# Reviewing a helical minibinder against PLAUR

## The starting design and how it sits

The target is isoform 7 of hominid PLAUR, the urokinase receptor, and the binder is an 88-residue helical miniprotein. All structures here are computed, and every change in binding is a prediction, with no measurement behind it.

Target sequence: MGHPPLLPLLLLLHTCVPASWGLRCMQCKTNGDCRVEECALGQDLCRTTIVRMWEEGEELELVEKSCTHSEKTNRTLSYRTGLKITSLTEVVCGLDLCNQGNSGE

Starting design: DEEEEEVAIFAEAVEGLSLRQLKKLKKYIESIIKILLDIIKYMLDEDDNNNDDEIVKMLLEMYIILHKFYNIVLKKIRSKLREIKEQQ

Folding the sequences together gives this model.
Amino acid sequence: MGHPPLLPLLLLLHTCVPASWGLRCMQCKTNGDCRVEECALGQDLCRTTIVRMWEEGEELELVEKSCTHSEKTNRTLSYRTGLKITSLTEVVCGLDLCNQGNSGE
Amino acid sequence: DEEEEEVAIFAEAVEGLSLRQLKKLKKYIESIIKILLDIIKYMLDEDDNNNDDEIVKMLLEMYIILHKFYNIVLKKIRSKLREIKEQQ
């Protein structure tokens, strides 16, 4: 068909639509390997999960980041076993790439 | 104390492994760590009140000790790679 190029118009619309749909979050493994990930439908928040263990002068901190679902909220689980304190902290945020830093300020 | 013993036993067990075996073990531990964290997150998300605290705590302790194992494997891999480089 000889319309003014409909294909370029559809491509232009296609590129605009994906840009307006997805939240992007950092996806990081605890070994420090990170990449940017476009979240799946229904995942409207970025999540940072921090596991900490403190025991008599030693401290361990493990950080994992990912996309997560919109119903998640910040939370902390904390407990003591003898002289050891263990915690899991989960922080969520809803802006593009908002989980890039490990700032707790 | 039980954790320190388990870490020591693991450290002794990996002393005899080849570089190839260590790299394979590294990947296995990485996979288990990912799965375990997913399970922990799932259990926390499914029950906001008071998950069975003992199960979640046990899984979290396993997650932590697996990372200690992982770091031991990484150190041994780096040590073997250094030995190979020094032989050149």
């Amino acid at each position: 068909m000889g319309h003014p190029p409909l294909l370029p118009l559809l491509l232009l619309l296609h590129t605009c639509v994906p840009a307006s749909w997805g939240l992007r979050c950092m996806q990081c493994k605890t070994n420090g390997d990170c990449r940017v990930e476009e979240c799946a439908l229904g995942q409207d928040l970025c999540r940072t999960t921090i596991v900490r263990m403190w025991e008599e002068g030693e401290e361990l901190e493990l950080v994992e980041k990912s996309c997560t679902h919109s119903e998640k909220t910040n939370r902390t689980l904390s407990y003591r076993t003898g002289l050891k304190i263990t915690s899991l902290t989960e922080v969520v945020c809803g802006l593009d790439l908002c989980n890039q830093g490990n700032s707790g300020e | 104390d039980e954790e320190e013993e388990e870490v020591a036993i693991f450290a002794e067990a990996v002393e005899g492994l080849s570089l190839r075996q260590l790299k394979k073990l590294k990947k296995y531990i990485e996979s288990i760590i990912k799965i375990l964290l997913d399970i922990i997150k799932y259990m926390l998300d499914e029950d906001d009140n008071n998950n069975d605290d003992e199960i979640v705590k046990m899984l979290l302790e396993m997650y932590i000790i697996l990372h200690k194992f992982y770091n031991i494997v990484l150190k041994k891999i780096r040590s073997k790679l250094r030995e190979i480089k020094e032989q050149q």

The binder lays its second and third helices across the target's strands. On helix 2, Leu37 rests on target Glu64, while Lys41 pairs with that glutamate and packs against target Arg47 and Thr49. Binder Leu44 and Asp45 lie by target Arg75.

Helix 3 runs from target Tyr79, where binder Lys57 and Glu61 sit, across a hydrophobic patch of target Val51, Met53, Leu62 and Leu88. Binder Leu60, Tyr63 and Ile64 cover this patch. Farther along, binder His67 and Tyr70 reach the target loop bearing Thr30 and Asn31.

Each design carries one or more swaps in the binder and is compared with the parent, meaning the best design up to that point.

## The strands around target Tyr79 and Leu88

The first design makes the swap K57N, and the predicted effect is strongly negative. In the parent, Lys57 packs against the ring of target Tyr79; with asparagine, the binder has no reliable placement on the target. Lysine's long hydrocarbon stem may offer the ring a surface that a short amide cannot.

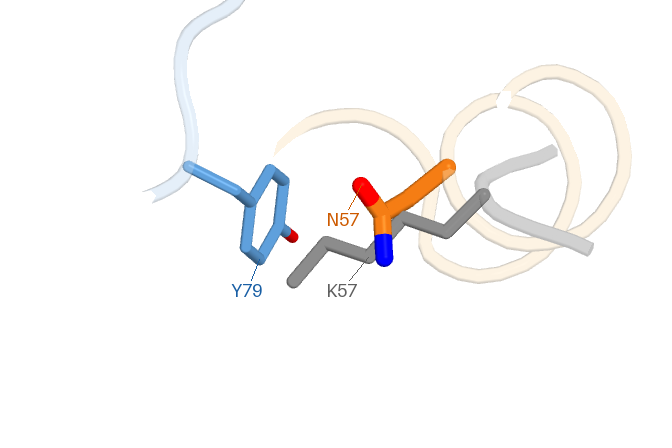
K57N beside target Tyr79, with the old side chain in gray, the new one in orange and the target's residues in blue. The close-ups each come from a single predicted structure, whose polar contacts are dashed; some don't hold up in repeat predictions, and the text doesn't count them.

E61R, one turn along helix 3, is predicted to be deleterious. Glu61 hydrogen-bonds to target Tyr79 and Thr86, packs on that tyrosine and forms a salt bridge with target Lys84. Arginine only grazes Tyr79, and binder Leu60 and Lys41 also lose some packing. The two hydroxyls and the lysine appear to suit a carboxylate, which can accept hydrogen bonds and balance the charge.

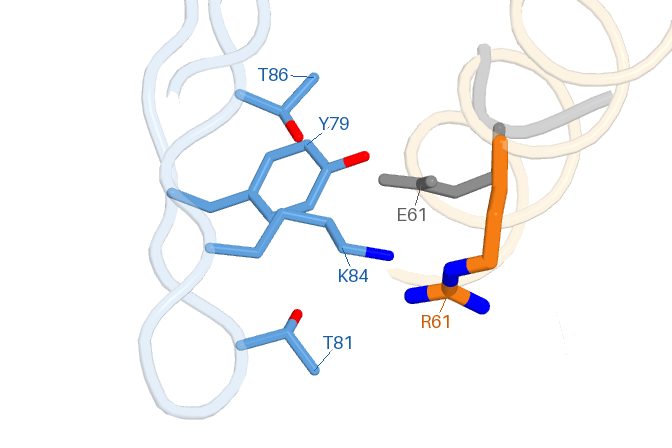
E61R with target Tyr79, Thr81, Lys84 and Thr86.

On helix 2, L44E has a large negative predicted effect. Leu44 packs against target Leu88 and makes a backbone hydrogen bond to target Arg75, whereas the glutamate design yields no dependable complex. Any residue can supply a backbone, so the likelier cost is putting a charge against a nonpolar leucine.

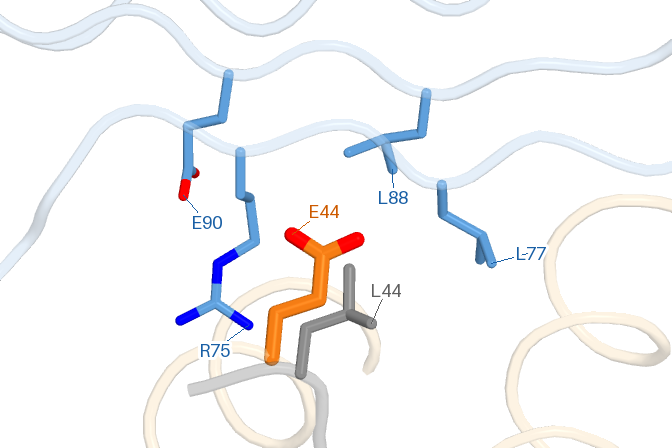
L44E laid onto the parent's pose, with target Arg75, Leu77, Leu88 and Glu90.

E61K is predicted to be highly deleterious. The model can no longer place the binder with any certainty. Like arginine, lysine cannot stand in for the carboxylate at target Tyr79, Thr86 and Lys84, although the contacts do not show why it fares worse.

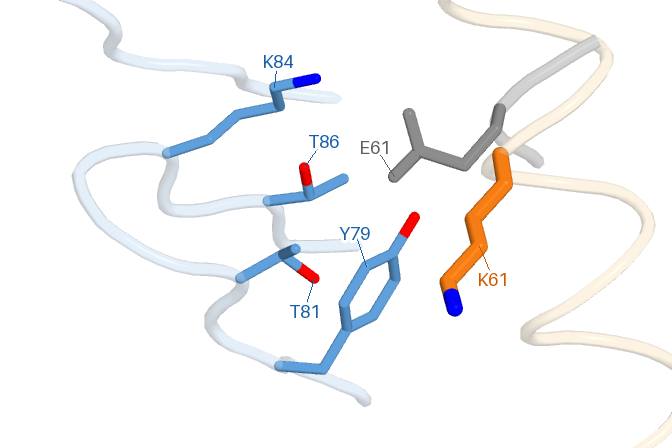
E61K with target Tyr79, Thr81, Lys84 and Thr86.

The next design combines L44A, K57R and I64T, with a sharply negative predicted effect. The parent's residues pack on target Leu88, on Tyr79, and on Val51 and Met53, respectively. The alanine and threonine offer less nonpolar surface, but no trustworthy pose emerges and the blame cannot be divided.

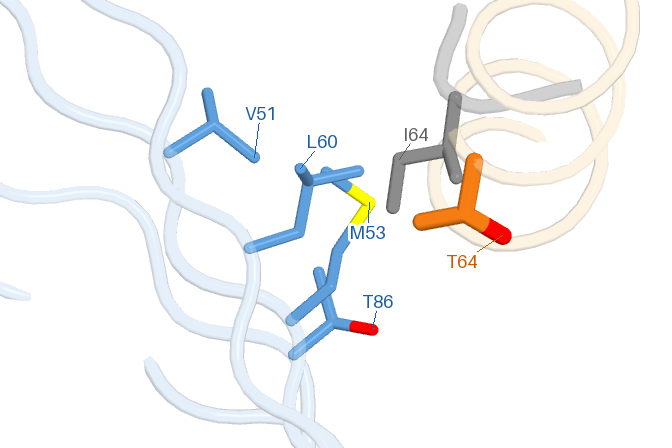
I64T with target Val51, Met53, Leu60 and Thr86.

## The hydrophobic patch and the neighboring loop

N71F is predicted to be beneficial. Asn71 has no consistent contact with the target, while phenylalanine packs against target Leu62, which binder Tyr63 and His67 already touch. The ring probably extends the cover over this hydrophobic patch. This design becomes the parent, and Phe71 is carried forward.

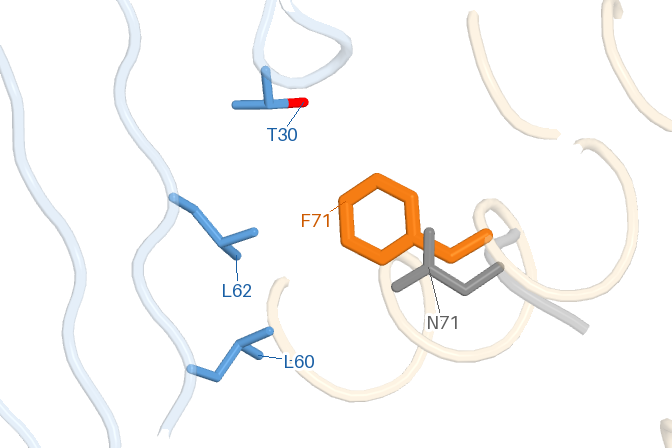
N71F with target Thr30, Leu60 and Leu62.

For L60S, the predicted effect is strongly negative. Binder Leu60 packs against target Val51, Thr86 and Leu88, and serine trades these for contact with Tyr79. Elsewhere, binder Lys41 switches from target Glu64 to Glu90, and binder Glu30 gains a salt bridge to target Lys29. Those pairings do not appear to make up for the lost nonpolar bulk at the center.

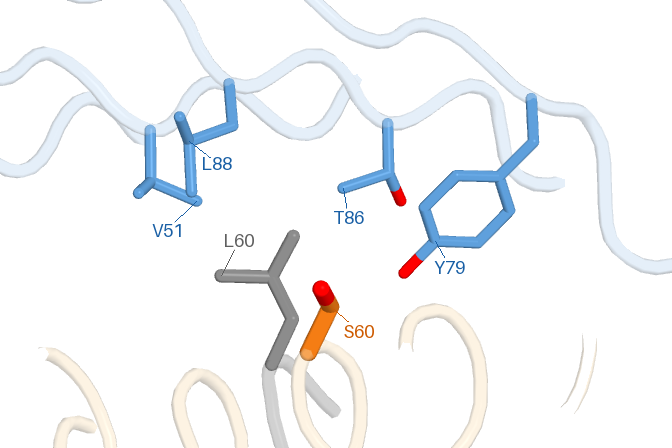
L60S with target Val51, Tyr79, Thr86 and Leu88.

H67V is predicted to be very deleterious. Valine still packs against target Thr30 and Leu62, but it cannot make histidine's hydrogen bond to Thr30. That bond may be what matters, though valine also has a different shape and is less at home in a helix.

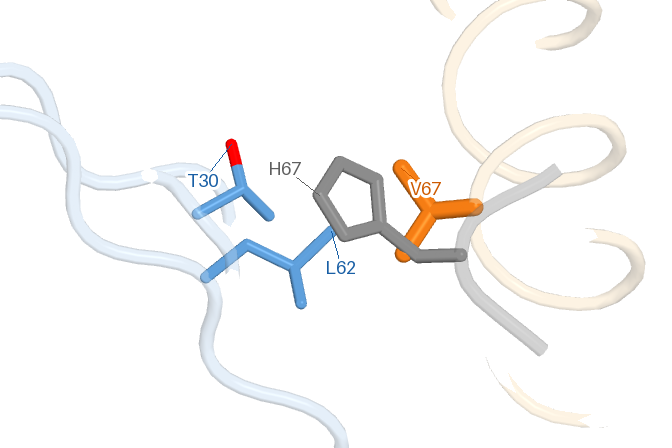
H67V with target Thr30 and Leu62.

Together, L44H, Y63I and Y70H have a large negative predicted effect. In the parent, Leu44 packs on target Arg75 and Leu88, Tyr63 covers target Val51 and Leu62, and Tyr70 both packs against and hydrogen-bonds to target Asn31. With all three altered, the binder's position is uncertain, and no one swap can be singled out.

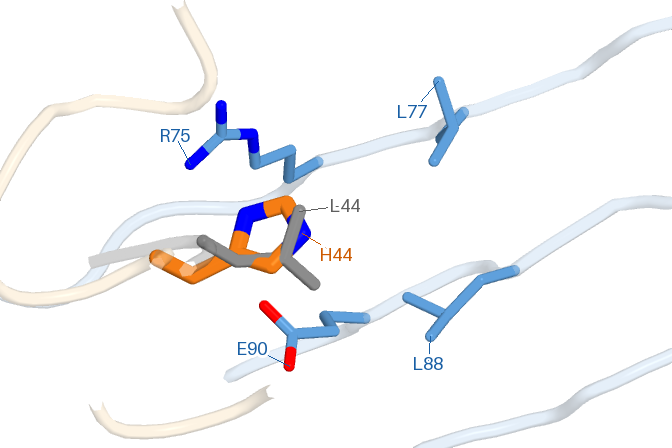
L44H superimposed on the parent's pose, with target Arg75, Leu77, Leu88 and Glu90.

A design with L44F, I64N and L74N is also predicted to be severely deleterious. Leu74 only brushes target Asn31, so suspicion falls more on the larger side chain at target Leu88 or the amide facing target Val51 and Met53. Without a credible modelled complex, both remain guesses.

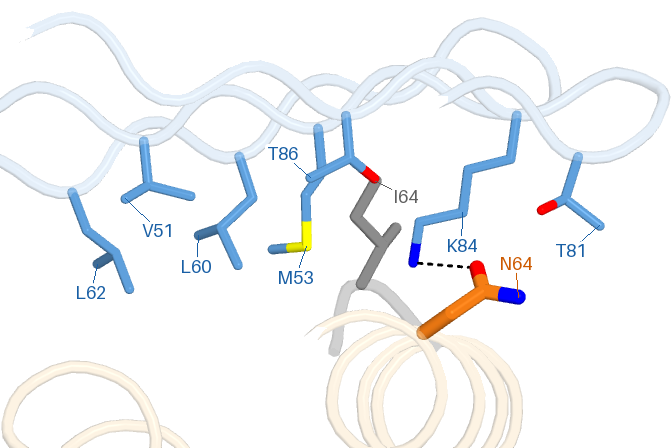
I64N with target Val51, Met53, Leu60, Leu62, Thr81, Lys84 and Thr86.

The predicted effect of D47E, K57R and L60A is heavily negative. Binder Asp47 has no lasting target contact, but the other swaps alter the packing on target Tyr79 and shrink the leucine over target Val51 and Leu88. No clear binding arrangement results. The outcome is consistent with L60S, though it does not isolate the alanine.

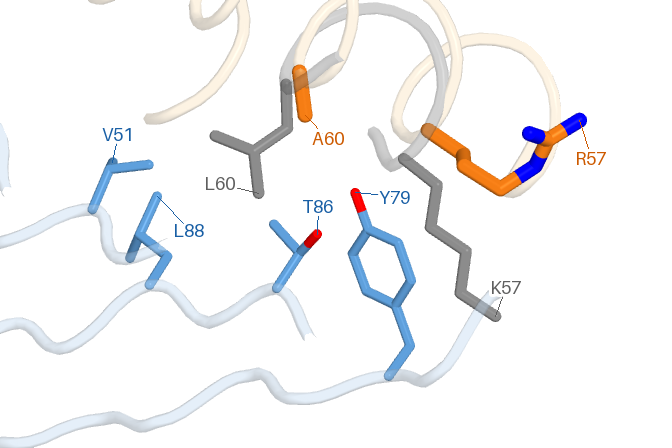
L60A and K57R laid onto the parent's pose, with target Val51, Tyr79, Thr86 and Leu88.

## The polar sites at target Lys84 and Asn31

D1N, E61G and Y70S are jointly predicted to be strongly deleterious. At the binder's N-terminus, Asn1 replaces a like-charge approach to target Glu55 with a hydrogen bond. However, Gly61 keeps only a faint touch on target Tyr79, and Ser70 loses hold of target Asn31. The losses at both ends of the helix 3 contact plausibly outweigh the new bond.

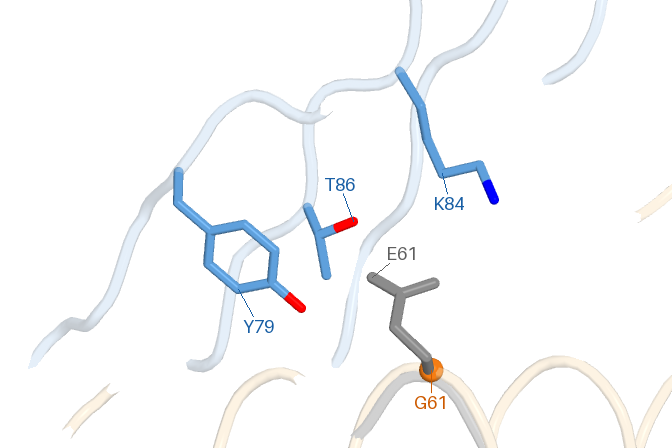
E61G with target Tyr79, Lys84 and Thr86.

With E61V, Y63M and Y70L, the predicted effect is again large and negative. These nonpolar side chains cannot reproduce the hydrogen bonds of Glu61 and Tyr70, and methionine removes the ring over target Val51 and Leu62. The model settles on no convincing pose, so their separate costs are unknown.

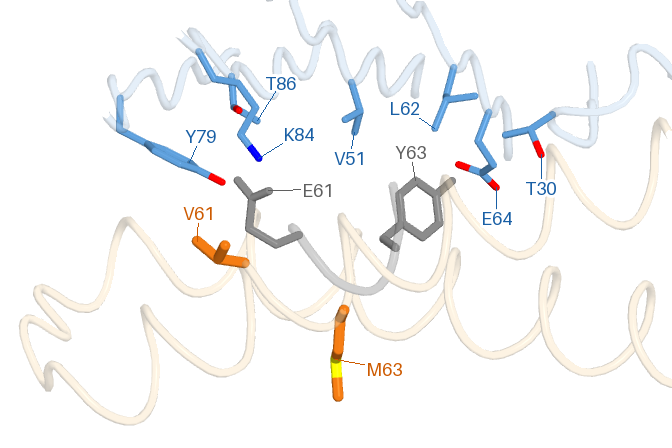
E61V and Y63M overlaid on the parent's pose, with target Thr30, Val51, Leu62, Glu64, Tyr79, Lys84 and Thr86.

Y70N alone is predicted to be highly deleterious. Asparagine can form hydrogen bonds, yet it makes no stable contact with target Asn31, probably because it lacks tyrosine's reach. Binder Ile64 also comes away from target Met53, and Phe71 from target Leu62. Tyr70 may therefore help seat this whole stretch of helix.

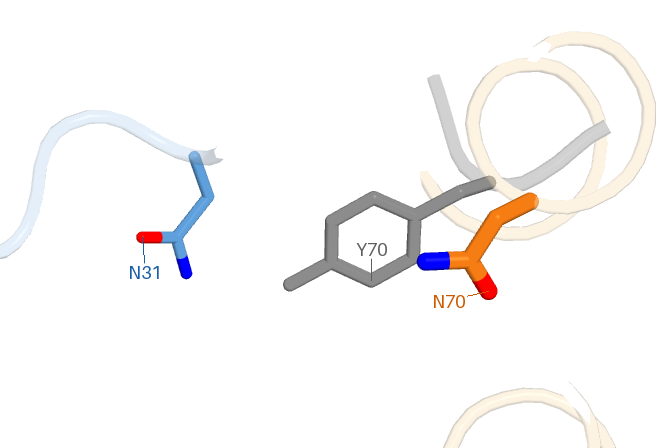
Y70N with target Asn31.

E61W has a negative predicted effect. Despite its size, tryptophan finds no persistent target contact, and the glutamate's links to target Tyr79, Thr86 and Lys84 disappear. Since a neutral replacement also does poorly, the trouble with arginine and lysine is unlikely to be repulsion alone. Loss of the carboxylate fits every variant here.

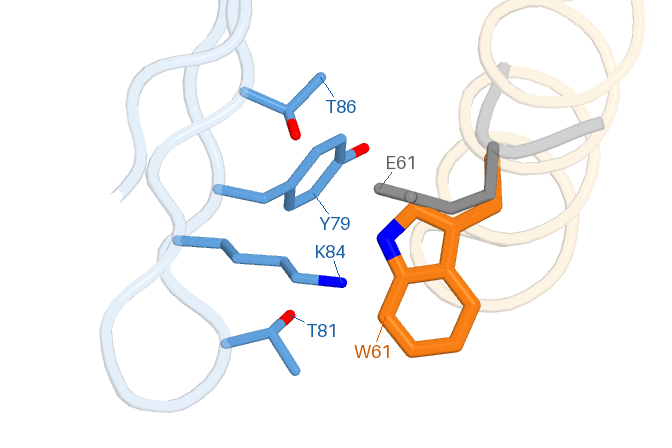
E61W with target Tyr79, Thr81, Lys84 and Thr86.

## Helices 2 and 3, from target Glu64 to Met53

L37A is predicted to be neutral. Leu37 packs against target Glu64, and alanine gives that contact up. A leucine resting on a charged side chain seems to contribute little, unlike binder Leu60 on its nonpolar patch. The parent stays as it is, with Leu37.

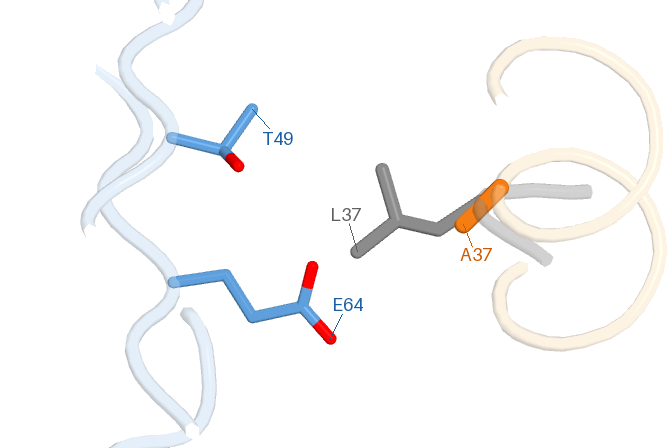
L37A with target Thr49 and Glu64.

Combining K57G, H67N and Y70N has a strongly negative predicted effect. Asn67 preserves the hydrogen bond to target Thr30 and the packing on Thr30 and Leu62. Gly57, however, scarcely reaches target Tyr79, and Asn70 lets go of target Asn31. Binder Glu61 loses its hydrogen bonds too, while binder Lys68 gains packing on target Leu60. Because Y70N is so costly alone, this design cannot show whether asparagine is acceptable at position 67.

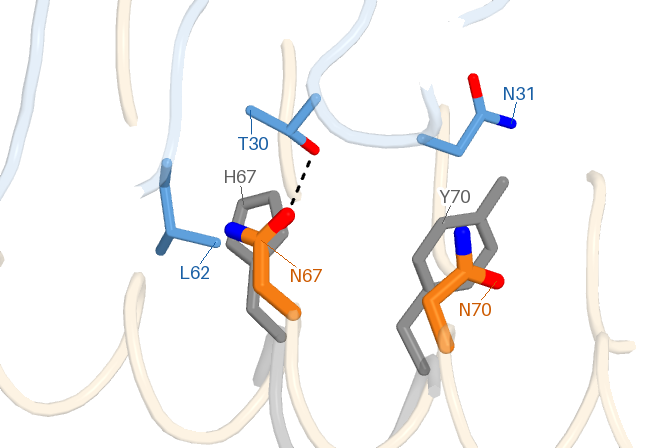
H67N and Y70N with target Thr30, Asn31 and Leu62.

D1N, K41R and I64V together are predicted to be strongly beneficial. Arg41 keeps lysine's salt bridge to target Glu64, adds one to target Glu90 and hydrogen-bonds to target Thr49, while still packing against the like-charged target Arg47. Its broad guanidinium group is well suited to engaging several partners at once.

Asn1 removes the negative charge near target Glu55 and makes no regular contact. Val64 stays on target Met53 but leaves Val51, and binder Leu60 and Glu61 lose packing on target Thr86 and Tyr79, respectively. The arginine network is an appealing explanation for the gain, but none of these swaps is tested alone. All three are carried forward.

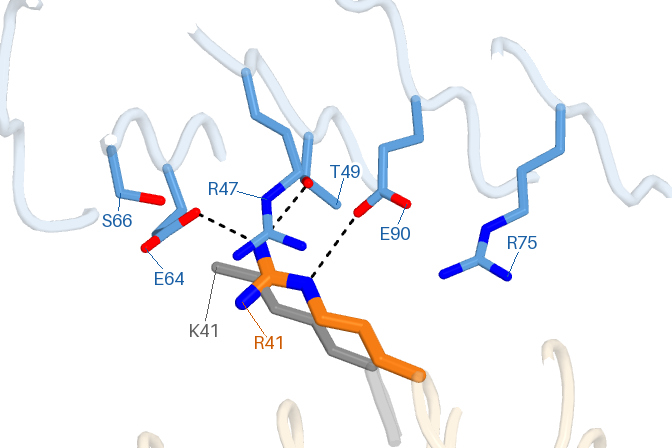
K41R with target Arg47, Thr49, Glu64, Ser66, Arg75 and Glu90.

## What this target wants

The best design overall carries D1N, K41R, I64V and N71F. Its modelled interface is confidently placed, and it is predicted to bind far better than the starting design.

Final design: NEEEEEVAIFAEAVEGLSLRQLKKLKKYIESIIKILLDIIRYMLDEDDNNNDDEIVKMLLEMYVILHKFYFIVLKKIRSKLREIKEQQ

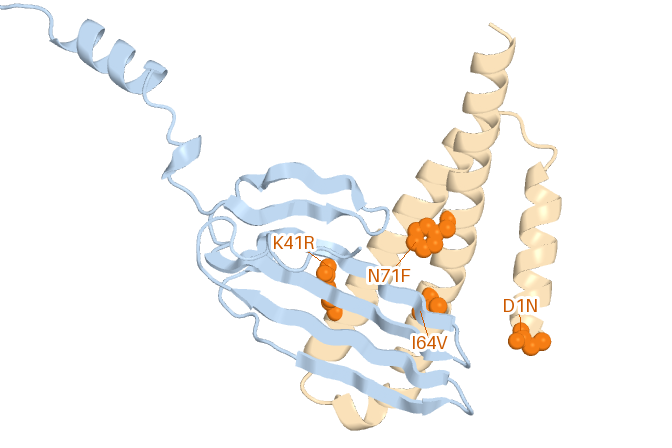
The whole final complex, with the target in pale blue, the binder in pale orange and the side chains that differ from the start as orange spheres.

The predictions favor a nonpolar center, with binder Leu44 against target Leu88, Leu60 over target Val51 and Leu88, and Phe71 on target Leu62. Binder Tyr63 and Val64 complete that surface, though their individual contributions are untested.

Around this center, the predictions favor specific side chains: lysine at binder position 57 for target Tyr79, glutamate at 61 for target Tyr79, Thr86 and Lys84, histidine at 67 for target Thr30, and tyrosine at 70 for target Asn31. Arginine at 41, linking target Glu64 and Glu90, is worth keeping with the swaps that accompany it. Position 37 tolerates alanine.

They argue against an acidic residue at 44, a small polar one at 60, shortening the side chains at 57 or 70, valine at 67, and giving up the carboxylate at 61 for either positive charge or aromatic bulk.